# Reviewing substitutions in a minibinder against a Sel1 repeat protein

The binder covers a mostly helical surface of a Sel1 repeat protein from Chromatiaceae, where exposed leucines, isoleucines and a phenylalanine lie among polar and charged side chains. All structures and outcomes described here come from computation, and none has been measured experimentally.

Target sequence: MLMSIAATMTLTGWSERTVWRRFAGHIVKNETSNRRSTIPFEAIAPHLCIALAPEDLPVLEQADAGDSDSQHAMALLFLSQGKPEGAIGWLELAAKHDDADAMNLLGICSVEGNGLPKDENLGIAWIAKAAALGHVISQRQMDFIHDRSETLNNLSSR

Starting binder, 94 residues: MSEDLEEILEEIDEFEELIENFEKLAEDGDGVDEIGRSLFEFNSAFLEVLELIGKSKLSPSERRKIIRELRKLFQQLDEVAKKAERKRRRRRRR

Modelled complex:
Amino acid sequence: MLMSIAATMTLTGWSERTVWRRFAGHIVKNETSNRRSTIPFEAIAPHLCIALAPEDLPVLEQADAGDSDSQHAMALLFLSQGKPEGAIGWLELAAKHDDADAMNLLGICSVEGNGLPKDENLGIAWIAKAAALGHVISQRQMDFIHDRSETLNNLSSR
Amino acid sequence: MSEDLEEILEEIDEFEELIENFEKLAEDGDGVDEIGRSLFEFNSAFLEVLELIGKSKLSPSERRKIIRELRKLFQQLDEVAKKAERKRRRRRRR
């Protein structure tokens, strides 16, 4: 199983620079993946920052191949193992595929500072994007935000 | 089944009860702020359960079972929210 650089970063918790440096001798250019650089999972396995069972490997492979449902599942796995920074990486990939559930969760993580710096404005922007795609939960959350924002603006207009 | 798994599954059962109570609250047709706030509270509680799982001594098999149950809860919440929205729109249409 060959892993992208991005997936390897989440699996190790390392920066892209460290991944390139540590795995320089293991880089495989995958001819079927448009010549993207990949790393054999066997080289990554000794450096994993999360626990993976054999049953998790098909999900990981599908997530790295671009399946947004599998990317969301990987994010939950990382969150459930106290590795929220890796979860953010997978949620961002799923959000690129217009996965509104991933956008909503990414937004909540940003609001709370879970896996990334706390940023309410960025979090609200993600929830608003999910709402624009028809995500009902996000739409109701945006209704609450808009009502609260009007109240705050009225108080601050002195 | 470990004590950690049993404890976490009990928390999940409590979330199912909260979703049912949320459905009843939304059926009363009031509180746009209450609906939105409750959905933020569910999200925060969900992240707290994931943190508890990370602090637990669960096996990989037990962890996968819990994650599957949590995904079911999101599906239930989404369905309840959609049902509540359809009822709100019908009440406002004349």
């Amino acid at each position: 199983m060959l892993m992208s650089i991005a997936a390897t970063m989440t699996l190790t918790g390392w920066s892209e620079r460290t991944v390139w440096r540590r795995f320089a001798g293991h880089i495989v250019k995958n001819e079927t993946s448009n010549r993207r650089s990949t790393i054999p999972f066997e080289a990554i396995a000794p450096h994993l920052c999360i626990a993976l069972a054999p049953e998790d490997l098909p999900v990981l492979e599908q997530a790295d191949a671009g399946d947004s449902d599998s990317q969301h599942a990987m994010a939950l796995l990382f969150l459930s193992q106290g590795k929220p920074e890796g979860a953010i990486g997978w949620l961002e990939l799923a959000a690129k595929h217009d996965d509104a559930d991933a956008m909503n969760l990414l937004g909540i993580c940003s609001v709370e500072g879970n896996g990334l710096p706390k940023d309410e404005n960025l979090g609200i922007a993600w929830i608003a994007k999910a709402a624009a795609l028809g995500h009902v939960i996000s739409q109701r959350q945006m209704d609450f935000i808009h009502d609260r924002s009007e109240t705050l603006n009225n108080l601050s207009s002195r | 089944m470990s004590e950690d798994l049993e404890e976490i599954l009990e928390e999940i059962d409590e979330f199912e009860e909260l979703i049912e109570n949320f459905e009843k609250l939304a059926e009363d047709g009031d509180g746009v702020d209450e609906i939105g706030r409750s959905l933020f509270e569910f999200n925060s509680a969900f992240l707290e359960v994931l943190e508890l799982i990370g602090k637990s001594k669960l096996s990989p098999s037990e962890r996968r079972k819990i994650i599957r149950e949590l995904r079911k809860l999101f599906q239930q919440l989404d369905e309840v929210a959609k049902k509540a929205e359809r009822k709100r729109r019908r009440r406002r249409r004349r």

The covered surface has three parts. Target L76, L79 and S80 lie at one end, L105, I108, C109 and E112 form the middle, and the stretch from V136 to D147 makes up the other end. Binder helix 2 runs across all three and supplies most of the contacts, while helix 3 touches both ends. Each variant is made from the best design so far, called the template, and is compared with it.

## F40V

Binder F40, in helix 2, nestles among target I108, I127, Q141, F144 and I145. The first variant replaces its ring with the small, branched side chain of valine.

Predicted binding is far weaker, and the starting design remains the template. The variant cannot be placed on the target with confidence, so there are no new contacts to describe. Valine is probably too short to fill this largely hydrophobic pocket, and it is also less suited to a helix.

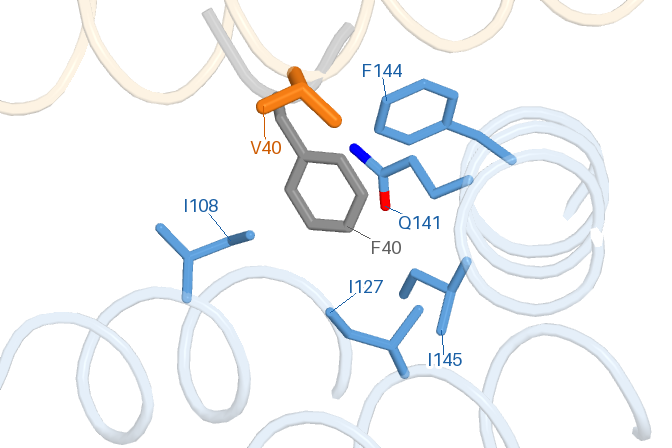
F40V beside target I108, I127, Q141, F144 and I145, with the old side chain in gray, the new one in orange and target residues in blue. The close-ups each come from a single predicted structure, whose polar contacts are dashed; the text follows the consensus of the predictions, so the two can differ.

## D33V

In helix 2, binder D33 lies against target F144 and D147, which brings two negative charges close together. D33V substitutes an uncharged side chain of similar size.

Predicted binding is essentially unchanged, and the substitution is not kept. V33 touches the same target residues without the pairing of like charges. That repulsion may cost little, as is common where water can reach both groups.

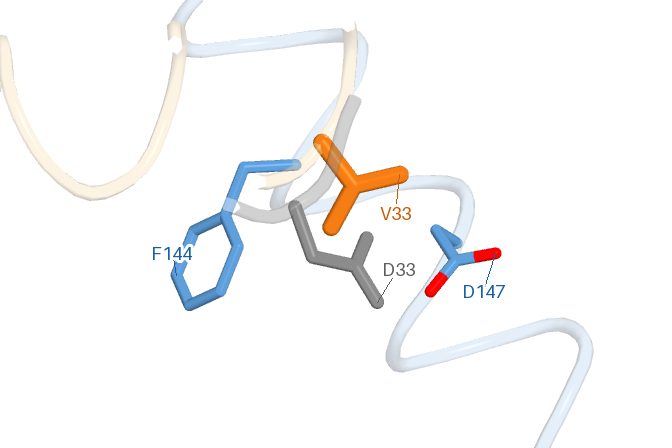
D33V with target F144 and D147.

## P60L

Binder P60 sits near the start of helix 3 and makes no consistent contact with the target. This variant puts leucine there.

The substitution is predicted to boost binding, and P60L enters the template. L60 rests against target A51, a loop residue. Elsewhere, binder R63 gains a hydrogen bond to the backbone of target S80, binder D78 comes near the like charge of target D101, and binder D33 stops packing against target D147. The gain may come from the new hydrophobic contact, from a small resettling of helix 3, or from both.

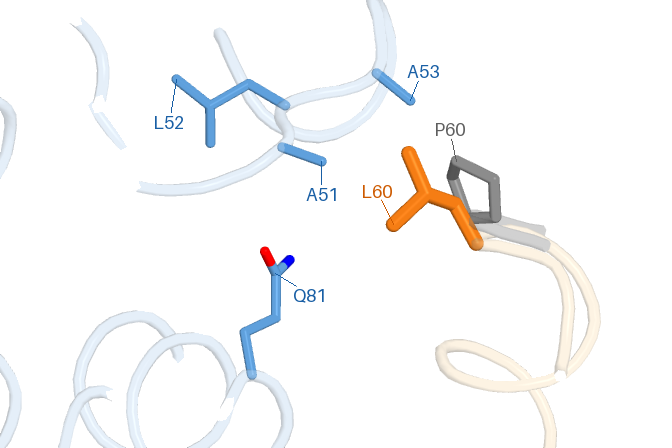
P60L with target A51, L52, A53 and Q81.

## F74E

Further along helix 3, binder F74 also lacks a stable partner on the target. F74E exchanges its aromatic ring for a carboxylate.

Predicted binding is stronger, making P60L+F74E the template. E74 forms a hydrogen bond with target H72, and the contact between binder L50 and target S80, seen in the starting design, is regained. A likely explanation is that glutamate offers the histidine a polar partner, whereas the phenylalanine contributed little to the interface.

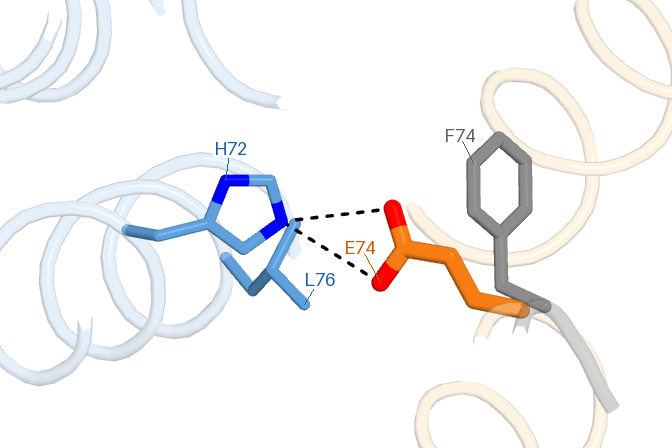
F74E with target H72 and L76.

## F40L

Leucine is hydrophobic, longer than valine and comfortable in a helix. Here it replaces binder F40 in the pocket lined by target I108, I127, Q141, F144 and I145.

The result is weaker predicted binding, so F40 stays. L40 reaches target Q141 and F144 but none of the isoleucines. The backbone of binder L39 gains a hydrogen bond to target Q141 and binder R71 meets target H72, without making up the difference. The reach and flat shape of the ring appear to matter beyond hydrophobicity alone.

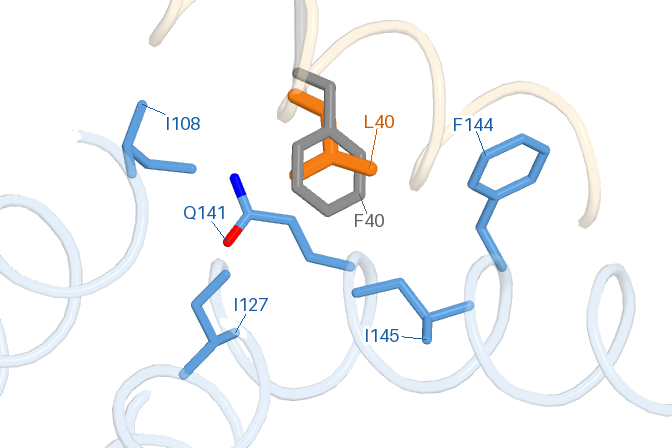
F40L with target I108, I127, Q141, F144 and I145.

## R37E

Binder R37, in helix 2, leans on target F144. R37E shortens the side chain and reverses its charge.

This is predicted to diminish binding, and the template keeps R37. E37 still touches F144, so the contacts alone do not explain the loss. Longer-range electrostatics could contribute, since the substitution adds an acid to a region that already holds binder D33 and target D147.

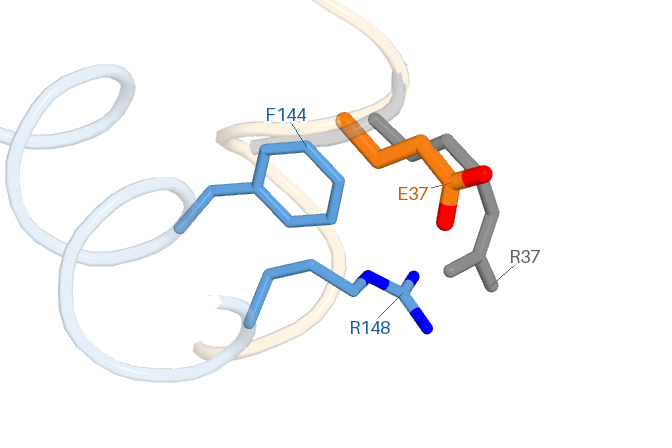
R37E with target F144 and R148.

## R71E

In the template, binder R71 of helix 3 forms a salt bridge with target D69 and lies along target A73 and L76. This variant makes the same charge reversal there.

Predicted binding stays about level, and R71E is not carried forward. E71 retains only the contact with L76. The salt bridge therefore seems to add little net benefit, perhaps because its attraction is offset by the cost of stripping water from the two charges.

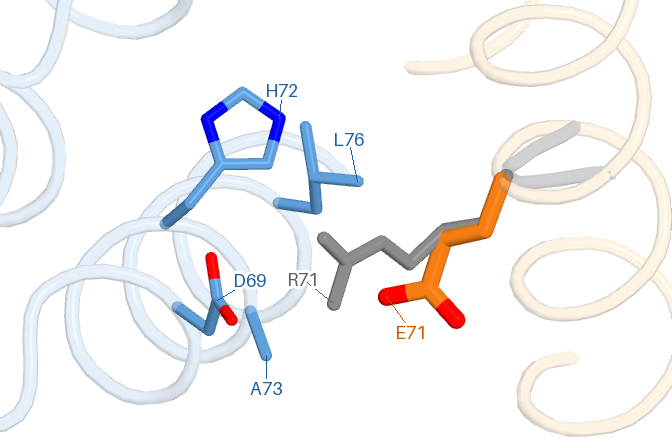
R71E with target D69, H72, A73 and L76.

## G54A

Near the end of helix 2, binder G54 makes a hydrogen bond with target S80, backbone to backbone. G54A adds a methyl group at this close approach.

There is no appreciable change in predicted binding, and the template retains glycine. A54 preserves the hydrogen bond and also touches target S80 and Q81. The site apparently has room for a methyl group but gains little from placing one against these polar residues.

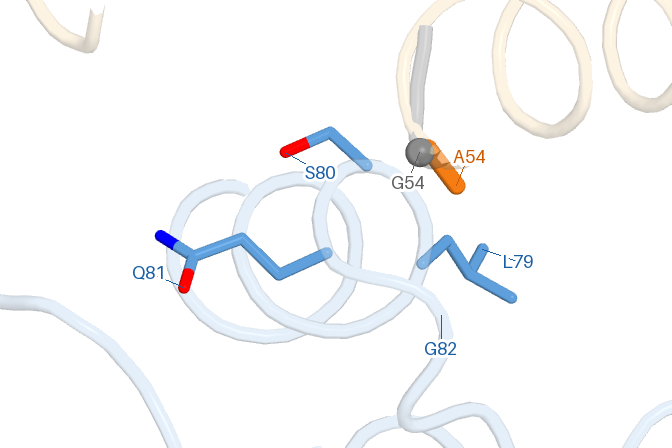
G54A with target L79, S80, Q81 and G82.

## E85N

Binder E85, late in helix 3, contacts target V136 and forms a salt bridge with target R140. E85N substitutes a shorter, neutral amide.

Binding is predicted to be weaker, and the variant is set aside. N85 still touches V136, but the salt bridge is gone. That pairing may be especially useful because binder R88 also lies near target R140, where an acid could ease the repulsion between them. This variant alone cannot separate the effect of charge from that of length.

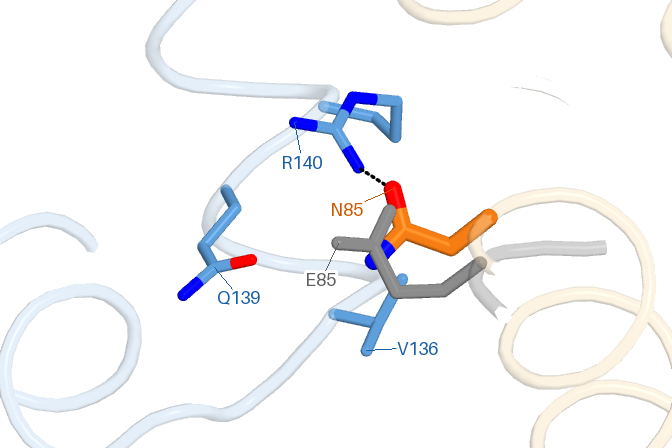
E85N with target V136, Q139 and R140.

## D33M

Binder D33 now touches target F144 and remains near the negative charge of target D147. D33M introduces a long, flexible, nonpolar side chain.

The variant and the template are about equal in predicted binding, so D33 stays. M33 spreads over target F144, D147 and R148, and binder R71 picks up a contact with target H72. Together with D33V, this suggests that neither removing the charge nor covering more surface is worth much at this position.

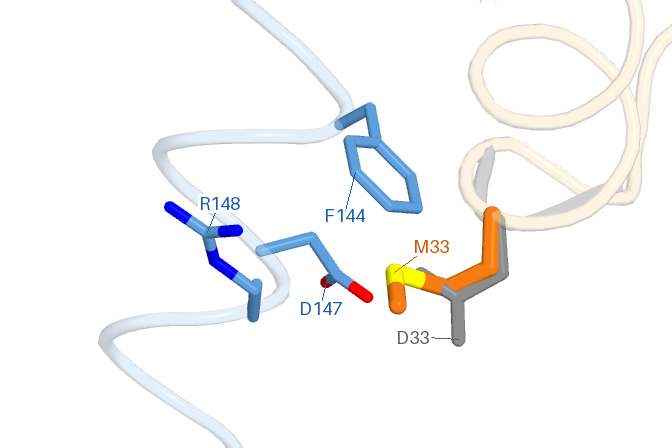
D33M with target F144, D147 and R148.

## L47M

Binder L47, in helix 2, sits on target L105 and C109 in the middle of the site. L47M trades its branched side chain for an unbranched one of similar volume.

Predicted binding hardly moves, and the template is unchanged. M47 contacts target L79 instead, and the hydrogen bond from binder S44 to target E112 disappears. The new packing may offset the losses, or the lost contacts may be of modest value.

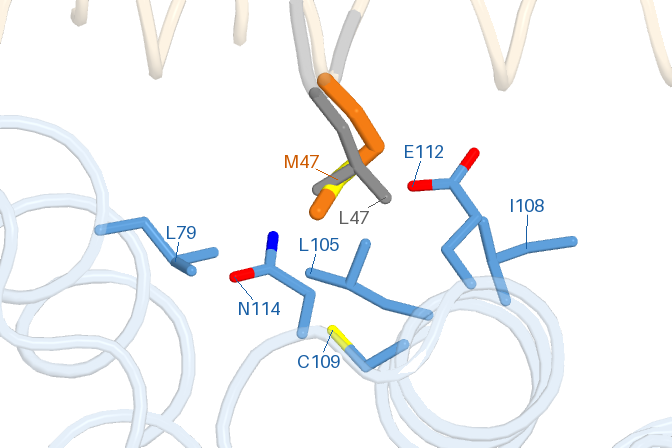
L47M with target L79, L105, I108, C109, E112 and N114.

## N43Q

One helical turn from F40, binder N43 lies against target I108 and forms a hydrogen bond with target Q141. N43Q extends the amide by one methylene group.

The effect on predicted binding is roughly neutral, and N43 is retained. Q43 keeps both contacts and adds a hydrogen bond to target N104, while binder R71 touches target H72. The extra bond may only repay the cost of ordering a longer side chain and displacing water.

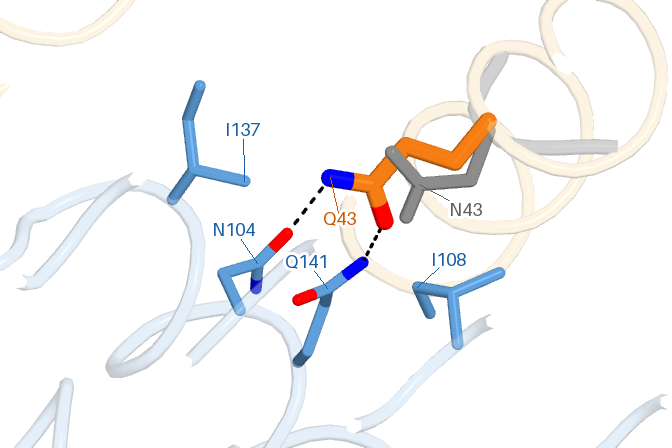
N43Q with target N104, I108, I137 and Q141.

## F40Y

This variant keeps the ring of binder F40, which contacts target I108, I127, Q141, F144 and I145, and adds a hydroxyl at its tip.

F40Y is predicted to diminish binding sharply and is not adopted. Y40 touches only I108 and Q141. The hydrogen bond of binder N43 switches from target Q141 to N104, the backbone of binder L39 bonds to Q141, and binder R71 contacts target H72. The pocket probably has neither room nor a polar partner for the hydroxyl, which would push the ring out of place. With valine and leucine also predicted to bind more weakly, the site appears closely matched to phenylalanine.

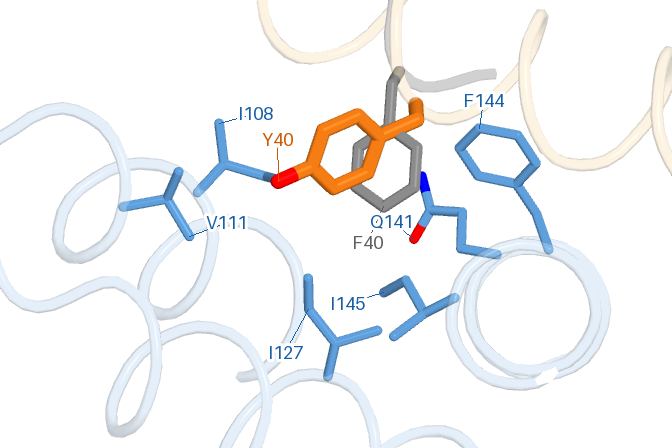
F40Y with target I108, V111, I127, Q141, F144 and I145.

## F46W

Binder F46, another aromatic residue of helix 2, rests on target L76. F46W enlarges its ring to an indole.

Predicted binding is much weaker, so the template keeps F46. W46 touches both L76 and L105 of the target, while binder A81 in helix 3 loses its contact with target V136. These changes do not readily account for so large a drop. One possibility is that the bulkier ring disturbs how the two binder helices sit on the target.

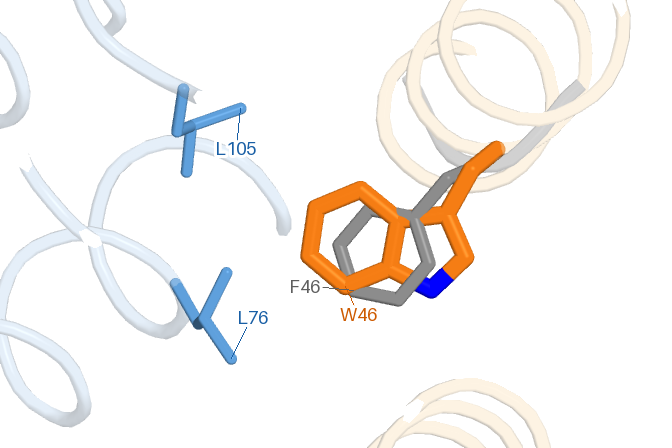
F46W with target L76 and L105.

## E85Q

Binder E85 pairs with target R140 and touches target V136. E85Q removes the charge while preserving the length and nearly the shape of the side chain.

The substitution weakens predicted binding, and E85 remains. Q85 keeps the V136 contact and forms a hydrogen bond with target Q139 in place of the salt bridge. Since both neutral amides fall short, the negative charge is the likeliest source of glutamate's advantage.

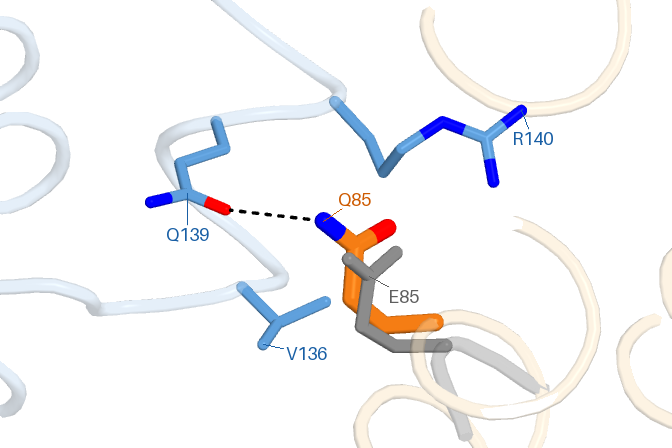
E85Q with target V136, Q139 and R140.

## The final design: P60L+F74E

The best design carries P60L+F74E, and its predicted binding is far stronger than that of the starting design.

Final sequence: MSEDLEEILEEIDEFEELIENFEKLAEDGDGVDEIGRSLFEFNSAFLEVLELIGKSKLSLSERRKIIRELRKLEQQLDEVAKKAERKRRRRRRR

Its interface is modelled with confidence. Both substitutions lie in helix 3, at positions that previously had no consistent target contact, and each improves predicted binding in its own step. Other residues of that helix are also more engaged than at the start: binder R63 bonds to the backbone of target S80, binder R64 and R71 form salt bridges with target D56 and D69, and binder L77 and A81 touch target I137 and V136, respectively.

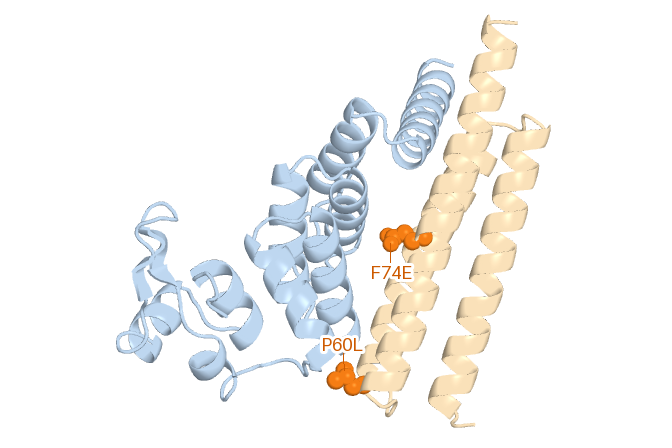
The final complex, with the target in pale blue, the binder in pale orange and the side chains of P60L+F74E as orange spheres.

## What this target wants from a binder

The predictions favor phenylalanine at binder position 40, filling the pocket of target I108, I127, Q141, F144 and I145, and favor it over tryptophan at position 46, against target L76. On helix 3 they favor a hydrophobic leucine at 60 beside target A51, a glutamate at 74 that can hydrogen-bond to target H72, and a negative charge at 85 facing target R140.

They disfavor a smaller aliphatic side chain or an added hydroxyl at binder position 40, a larger ring at 46, glutamate in place of arginine at 37, and neutral amides at 85. Positions 33, 43, 47, 54 and 71 tolerate the substitutions tried, but even added contacts there bring no clear benefit. Overall, the predictions favor preserving the aromatic residues of helix 2 while giving unengaged positions on helix 3 side chains that suit their target neighbors.